The target was a DNA-binding MarR family transcriptional regulator from Desulfovibrionaceae.

Target sequence: MPAQYQIDRFRHFNRFYTNYLGLLGNSLYGSEVNLSEARVLFELDGRPGSPARDLAARLGLDKGYLSRMLKRFARHGWLEETPSPDDARVKELRLSHAGTLFMAGLHRAAAGQAEEALAHLAPRDRTRLLDAMATIESVLAR

Starting antibody Fv, numbered sequentially along each chain: VH: QVQLVQSGAEVKKPGASVKVSCKAFGYIFTDADIHWVRQAPGQGLEWVGWIDPEDGDTRYAQKFQGRVTMTRDTSISTAYMELSRLRSDDTAVYYCARQLFFLVPGLDSWGQGTMVTVSS VL: DIQMTQSPSSVSASVGDRVTIACQASQWVKLYLNWYQQRPGKAPQLLIYAAGILQSGVPSRFSGSGSGTDFTLTINSLQPEDFATYYCQQYDHYPTTFGGGTKLEIK

Predicted starting complex, target first:
């Protein structure tokens, strides 16, 4: 069983870091989407033509929640659906041209935020920060 | 840092098979697709296919369907590409490359390449 | 399959020059176009994704533009390390396909 001070430190880090990233609001990077919606959009952008079931499985999303997101994206005009070449009953999801224009903006905002955050750090502190992030990823991926 | 390390050069005769390995370092192996791209001497780039290391799902270019098999071993963070019934026009450098699909849609890290020579 | 046509196939230029490389898709691919740089004897490296977004660590002298079928890579103020072959790639449809490459030679 973990000690209480370990639990407290872990929770403190989570609170600090989510505030640092600006993830507590209803919009990510000042955009129309939240973090969960952005993850779905990044997935579709990187793997055009994915069926919804594959998308839900890869992101660990509830199917109902994903269905509501996809309806919102469709209302924005961001989605295209095409029948799968292998099985016409399966719909492949991809971003429309309007969706790809939105994603280009989101990519730029994400890259700009990272650049701005790192630019305010001395080179040694950038290295220390990135090393710490790599450690966190390595430990928590186990 | 992110690194993909491939197996060494191979010399094969027509009709044989070759299996190229690609070992991943510096990231979570199952988070990204591994693509295979080849380049014949003095020529451009040609996509062979990809594998999702999480579940082993694959997609191959139709040109290679029936001759290529992509696999992985997640316990050693290694992807494999096997190409069978080799022909002289399969002579190329074979690259593995990572697509971290939830972040950047491009092939953002590449192996050093594996030269496969098919000759009599 | 979507055919990707690059032009020119090669170009000679001097340090400090502005170089423009074109890529044309045989059908509409929205913004789903990447650019890669391949230095002699090396693996390709991602420069630009989504037609115009610079990959992390890529110098700002590189820029990409275009959508649909016509795309351009521009290098402002060419540097000696930019001697390489450049490839475009569409990823809207499988199989993802590359252009034939443009070899940039420094005078």
């Amino acid at each position: 069983m973990p000690a209480q001070y370990q639990i407290d430190r872990f929770r403190h880090f989570n609170r600090f870091y989510t505030n640092y990233l600006g993830l507590l609001g209803n919009s990510l990077y000042g955009s129309e989407v939240n973090l969960s919606e952005a993850r779905v959009l990044f997935e579709l952008d990187g793997r055009p033509g994915s069926p919804a079931r594959d998308l839900a499985a890869r992101l660990g999303l509830d199917k109902g929640y994903l269905s509501r997101m996809l309806k919102r994206f469709a209302r924005h005009g961001w989605l295209e659906e095409t029948p799968s070449p292998d099985d016409a009953r399966v719909k492949e999801l991809r971003l429309s041209h309007a969706g790809t224009l939105f994603m280009a903006g989101l990519h730029r905002a994400a890259a700009g935020q990272a650049e701005e955050a790192l630019a305010h750090l001395a080179p040694r502190d950038r290295t220390r920060l990135l090393d710490a992030m790599a450690t966190i990823e390595s430990v928590l991926a186990r | 840092q992110v690194q993909l390390v491939q197996s060494g050069a191979e010399v094969k005769k027509p009709g044989a098979s070759v299996k190229v390995s690609c070992k991943a370092f510096g990231y979570i192996f199952t988070d990204a697709d591994i693509h295979w791209v080849r380049q014949a001497p003095g020529q451009g780039l040609e996509w062979v296919g990809w594998i999702d290391p999480e579940d082993g799902d694959t997609r191959y270019a139709q040109k290679f369907q029936g001759r290529v098999t992509m696999t992985r071993d997640t316990s050693i963070s290694t992807a494999y590409m096997e190409l069978s019934r080799l022909r002289s026009d399969d002579t190329a450098v074979y690259y593995c490359a990572r697509q971290l699909f939830f972040l950047v849609p491009g092939l953002d890290s590449w192996g050093q390449g594996t030269m496969v020579t098919v000759s009599s | 399959d979507i055919q990707m046509t690059q032009s020119p196939s090669s170009v000679s230029a001097s340090v400090g020059d502005r170089v423009t490389i074109a890529c044309q898709a045989s059908q509409w691919v929205k913004l789903y176009l990447n650019w890669y740089q391949q230095r002699p004897g090396k693996a390709p490296q991602l420069l630009i994704y989504a037609a115009g977004i610079l990959q992390s660590g890529v110098p700002s002298r590189f820029s990409g533009s275009g959508s649909g079928t016509d795309f351009t890579l521009t290098i402002n103020s060419l540097q000696p390390e930019d001697f390489a072959t450049y490839y475009c790639q569409q990823y809207d449809h499988y199989p993802t396909t590359f252009g034939g490459g443009t070899k940039l030679e420094i005078k």

Every structure and every effect on binding described here was a computational estimate, not a measurement.

The first mutant combined heavy-chain Gln99→Tyr with light-chain Tyr32→Asp, and the thing to know about it is that it weakened the predicted interaction. In the parent, Gln99 in CDR-H3 hydrogen-bonded to the backbone of target Gly46, while Tyr32 in CDR-L1 hydrogen-bonded to target Asp45 and lay against Pro48 and Thr100. The mutant could not be placed reliably. An aspartate facing Asp45 would plausibly be repelled, though either change could have been responsible.

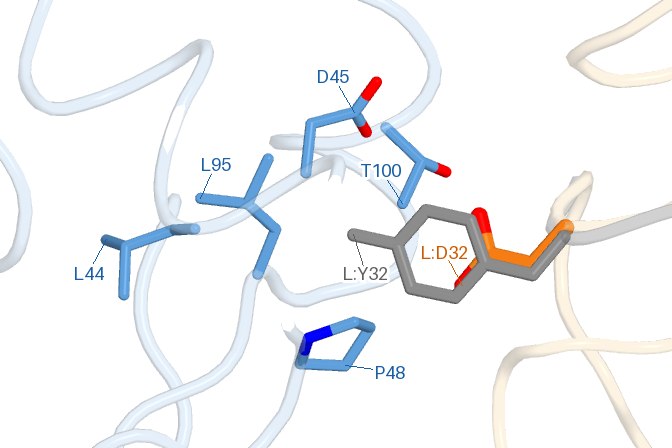
Light-chain Tyr32→Asp overlaid on the parent's pose, with the old side chain gray, the new one orange, and target residues including Asp45, Pro48 and Thr100 blue. Here and below, any dashes link polar atoms that lie close in one sampled model; the text follows the consensus of the predictions, so the two can differ.

Modeling suggested that light-chain Tyr49→Thr loosened binding relative to the parent. This framework tyrosine had rested against target His107. No dependable pose emerged for the mutant, but threonine was probably too short to replace a contact between two rings.

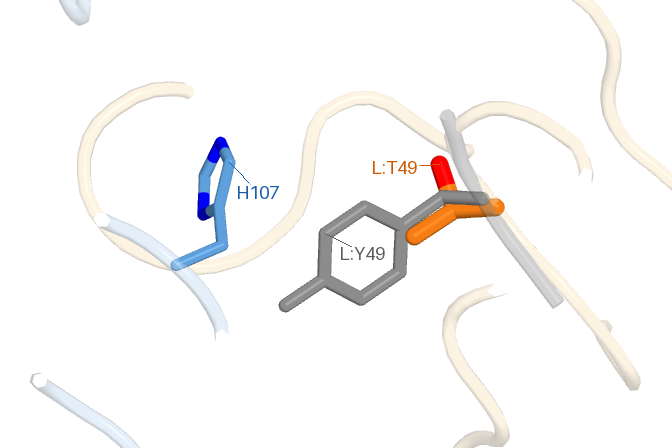
Light-chain Tyr49→Thr beside target His107.

Next to the parent, the mutant with heavy-chain Asp52→Trp and light-chain Gly52→Glu was predicted to bind worse. The CDR-H2 aspartate had formed a salt bridge with target Arg47, whereas the CDR-L2 glycine only grazed target Arg108. The new contacts were uncertain. Trading a charge partner for a bulky neutral ring seemed the likelier cost, although the changes were not separated.

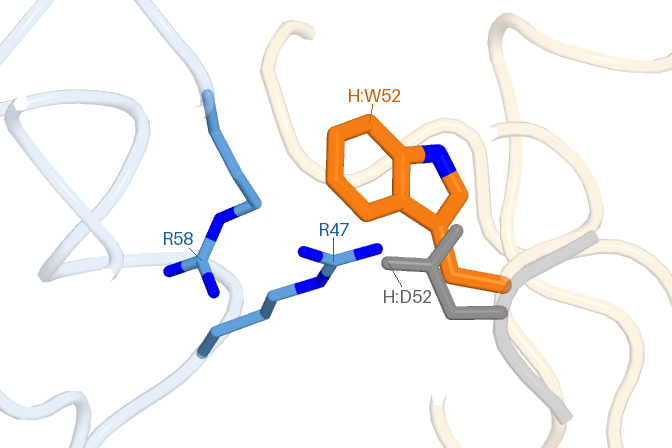
Heavy-chain Asp52→Trp with target Arg47 and Arg58.

Adding light-chain Leu31→Phe was expected to make binding much weaker. The CDR-L1 leucine had nestled against Thr100 and Leu101 on a target helix, and with phenylalanine the antibody found no convincing position. I would infer that the space suited a branched aliphatic group and could not accommodate a larger, rigid ring.

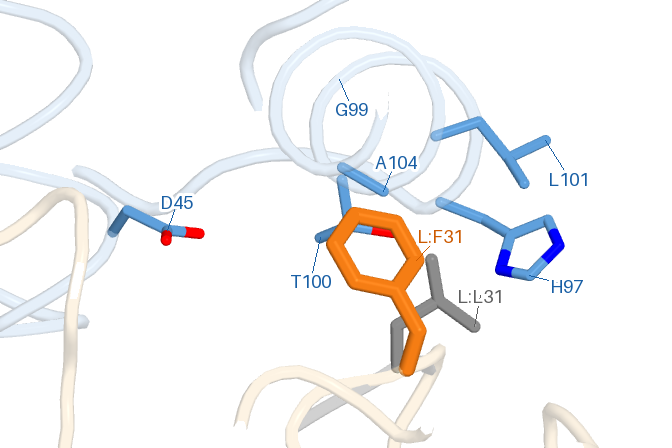
Light-chain Leu31→Phe overlaid on the parent's pose, near target His97, Thr100, Leu101 and Ala104.

As a result of heavy-chain Asp33→Tyr and Pro105→Ser, computed affinity fell sharply. Asp33 in CDR-H1 had supplied another salt bridge to target Arg47, and Pro105 in CDR-H3 had brushed target Asp45, Gly46 and His107. The mutant's placement was unresolved. Tyrosine removed a negative charge and serine may have relaxed the loop, so both could have contributed.

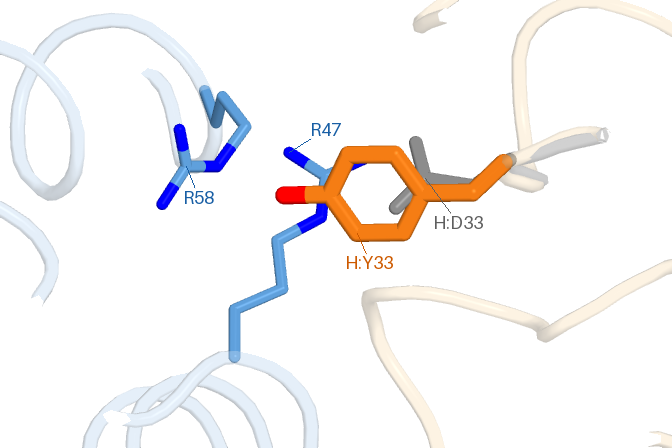
Heavy-chain Asp33→Tyr overlaid on the parent's pose, with target Arg47 and Arg58.

The mutant carrying heavy-chain Phe101→Lys and light-chain Trp28→Tyr probably bound less strongly, according to the prediction. Phe101 had lain against target Glu43, Gly46 and Arg58, and Trp28 against target His97. Without a trustworthy pose I could only suppose that lysine was unwelcome near the arginine, or that tyrosine covered less of the histidine.

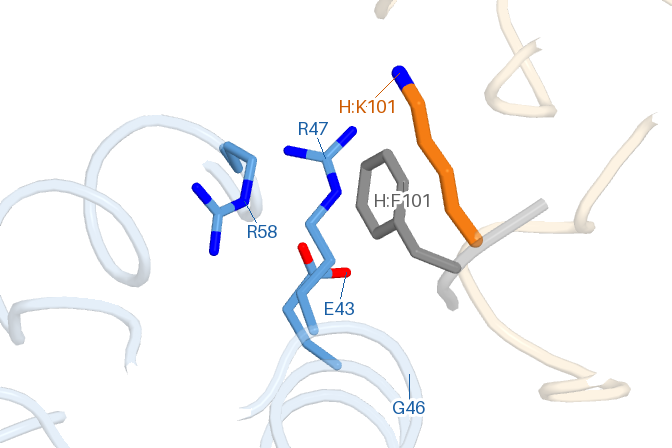
Heavy-chain Phe101→Lys among target Glu43, Gly46, Arg47 and Arg58.

The thing to know about heavy-chain Asp33→Arg with light-chain Tyr32→Asp is that the pair greatly weakened the modeled interaction. The original residues had bonded to target Arg47 and Asp45, respectively. In the parent's geometry, the replacements would have set arginine against arginine and aspartate against aspartate. Repulsion at both sites was a reasonable reading, although the mutant's own geometry remained uncertain.

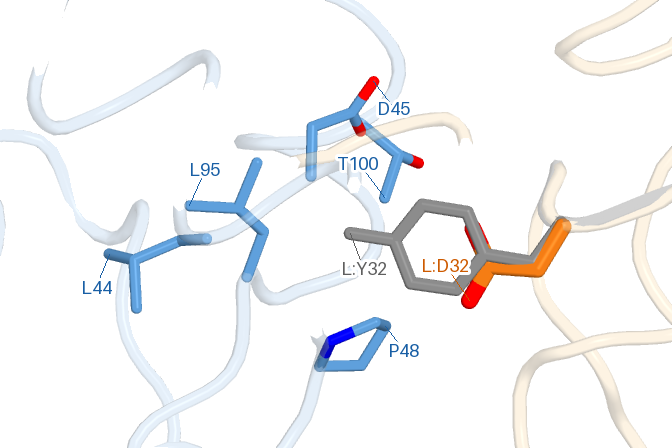
Light-chain Tyr32→Asp overlaid on the parent's pose, near target Leu44, Asp45, Pro48 and Thr100.

Modeling suggested that light-chain Leu31→Tyr and Tyr32→Lys together loosened binding severely. In the parent these neighbors covered target Asp45, Pro48, Thr100 and Leu101; the mutant gave no reliable arrangement. The result fitted the idea that light-chain position 31 disfavored aromatic rings, but the lysine's share could not be separated.

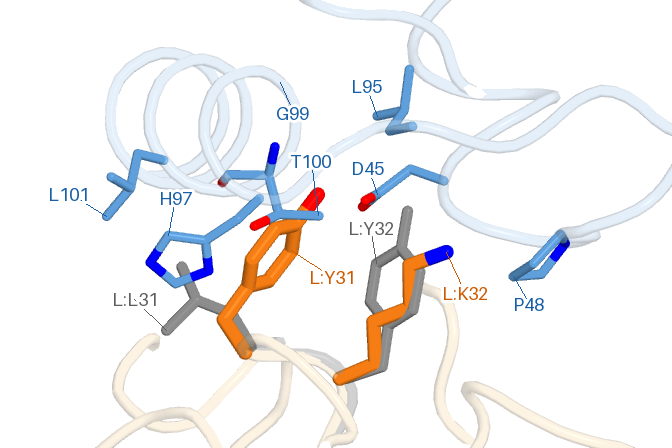
Light-chain Leu31→Tyr and Tyr32→Lys overlaid on the parent's pose, with target Asp45, Pro48, Thr100 and Leu101.

Next to the parent, still the starting design, the light-chain Tyr49→Gln mutant was predicted to bind far worse. It could not be positioned with any certainty. Glutamine, like threonine, offered target His107 a polar group where a ring had been, which suggested that the aromatic face mattered. The contacts did not explain why glutamine cost more.

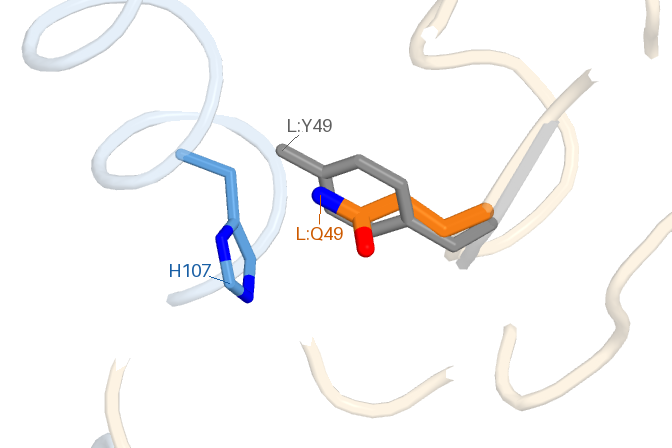
Light-chain Tyr49→Gln overlaid on the parent's pose, beside target His107.

Adding light-chain His93→Tyr was expected to make binding tighter, and this mutant became the parent. The CDR-L3 histidine had hardly reached target Arg94, whereas tyrosine lay against it. Neighboring light-chain Asp92 gained a salt bridge to the same arginine, and heavy-chain Ile28 picked up target Glu137. The larger ring may have steadied the arginine within reach of the aspartate.

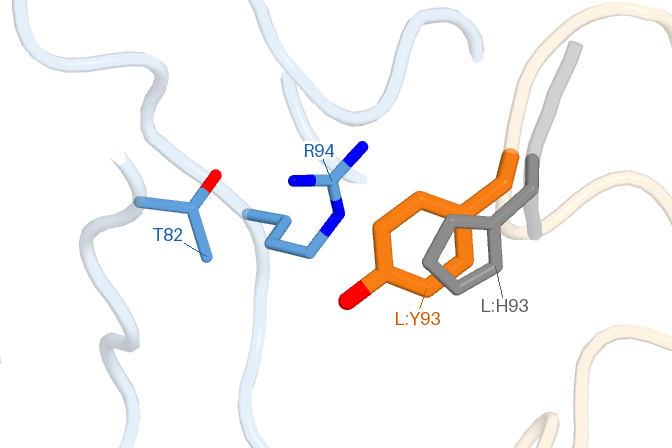
Light-chain His93→Tyr with target Thr82 and Arg94.

As a result of heavy-chain Trp50→Gly and light-chain Leu31→Phe, predicted affinity dropped far below the new parent's. Trp50 in CDR-H2 had leaned on target Arg47, and Leu31 on target Thr100 and Leu101. No credible pose emerged. Glycine presumably left the arginine less covered, but the phenylalanine had already been very costly alone, so this said little about the tryptophan.

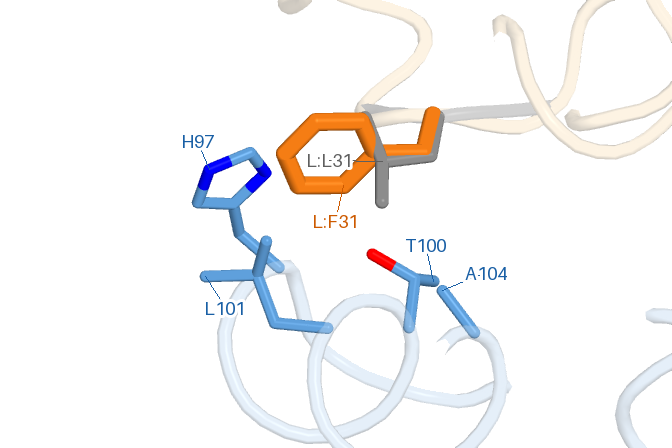
Light-chain Leu31→Phe overlaid on the parent's pose, facing target His97, Thr100, Leu101 and Ala104.

The mutant with heavy-chain Asp57→Lys and Leu103→Gly probably bound more strongly, as modeled, and both changes were carried forward. Asp57 in CDR-H2 had made no lasting contact, while lysine formed a salt bridge with target Asp54. In CDR-H3, Leu103's backbone hydrogen bond to target His107 gave way to glancing contacts between glycine and target Phe42 and His107. Adjacent heavy-chain Phe102 now settled against target Leu35 and Phe42, although heavy-chain Ile28 lost target Glu137. The benefit could have come from the new charge pair, from a more pliable loop letting Phe102 reach a hydrophobic patch, or from both.

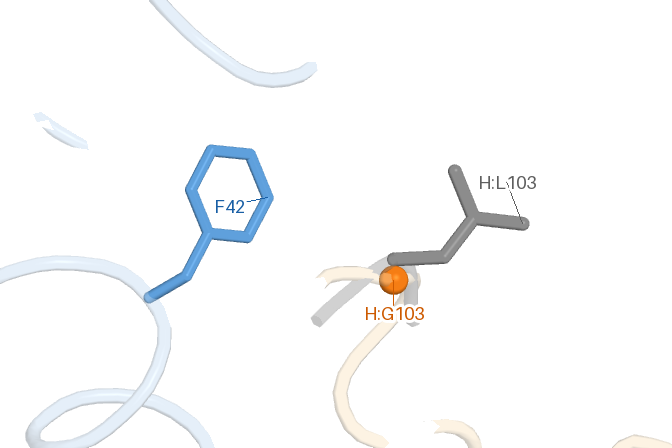
Heavy-chain Leu103→Gly beside target Phe42.

The thing to know about light-chain Tyr32→Gln with Tyr93→Arg is that the pair strengthened the predicted interaction, giving the next parent. Glutamine kept the hydrogen bond to target Asp45 and the contact with Thr100, but gave up the ring's packing against Asp45 and Pro48. Light-chain Tyr94 gained contacts with target Arg47 and Pro48, perhaps using the vacated room. Arg93 still lay against target Arg94 despite their like charges. Meanwhile, light-chain Asp92 lost its salt bridge, and heavy-chain Phe101 lost target Glu43 and Leu59. Such mixed contacts did not fully explain the gain, and neither change could be credited alone.

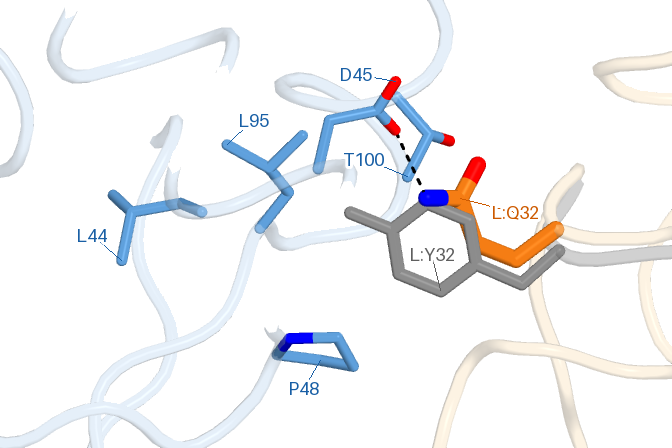
Light-chain Tyr32→Gln with target Asp45, Pro48 and Thr100.

The modeled complex suggested that light-chain Gln32→Lys with Asp92→Gly loosened binding greatly, so the parent was retained. Lysine kept glutamine's contact with target Thr100 and engaged Asp45 through a salt bridge and a hydrogen bond to its backbone. Gly92, like the aspartate before it, only skimmed target Pro48 and Arg94. These contacts did not account for the loss. Stripping water from the lysine or making CDR-L3 more flexible might have carried a hidden cost.

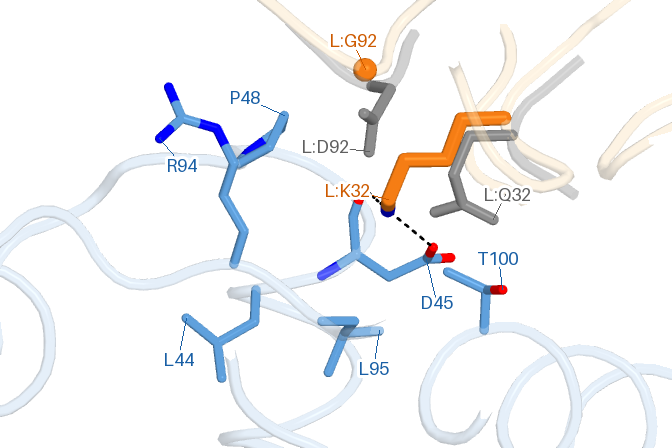
Light-chain Gln32→Lys and Asp92→Gly with target Asp45, Pro48, Arg94 and Thr100.

The best design overall carried heavy-chain Asp57→Lys and Leu103→Gly with light-chain Tyr32→Gln and His93→Arg. It was predicted to bind far better than the starting antibody, and its interface was modeled with confidence.

Final sequence: VH: QVQLVQSGAEVKKPGASVKVSCKAFGYIFTDADIHWVRQAPGQGLEWVGWIDPEDGKTRYAQKFQGRVTMTRDTSISTAYMELSRLRSDDTAVYYCARQLFFGVPGLDSWGQGTMVTVSS VL: DIQMTQSPSSVSASVGDRVTIACQASQWVKLQLNWYQQRPGKAPQLLIYAAGILQSGVPSRFSGSGSGTDFTLTINSLQPEDFATYYCQQYDRYPTTFGGGTKLEIK

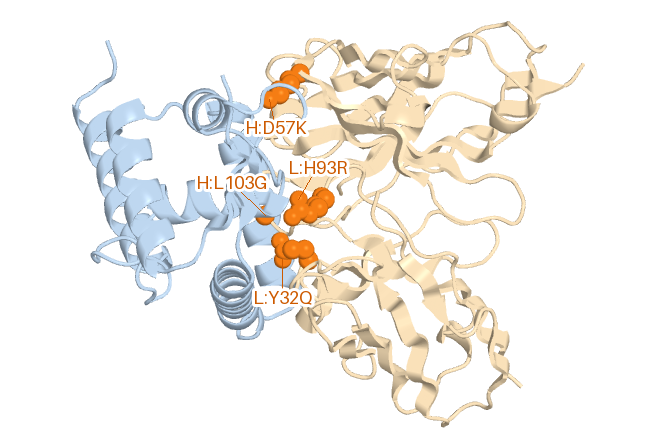
The whole final complex, with the target pale blue, the antibody pale orange, and side chains that differ from the start as orange spheres.

On the heavy chain, the predictions favored surrounding target Arg47 with the acids Asp33 and Asp52 and the rings of Trp50 and Phe101, while Gln99 hydrogen-bonded to the backbone of target Gly46. They also favored Lys57 and Gly103 as a pair, with the lysine facing target Asp54 and heavy-chain Phe102 lying along target Leu35, Ala38, Arg39 and Phe42.

On the light chain, they favored leucine at 31 against target Thr100 and Leu101, tyrosine at 49 against target His107, and a neutral hydrogen-bond donor at 32 facing target Asp45. Position 93 did well with a side chain long enough to lie against target Arg94. Light-chain Trp28, Lys30, Ile53 and Tyr94 completed the surface, with the lysine paired to target Glu80.

The clearest things to avoid, each predicted to hurt on its own, were phenylalanine at light-chain 31 and threonine or glutamine at light-chain 49. The predictions also went against a charge of either sign at light-chain 32 and against replacing the heavy-chain acids or rings around target Arg47, though that evidence came only from paired changes.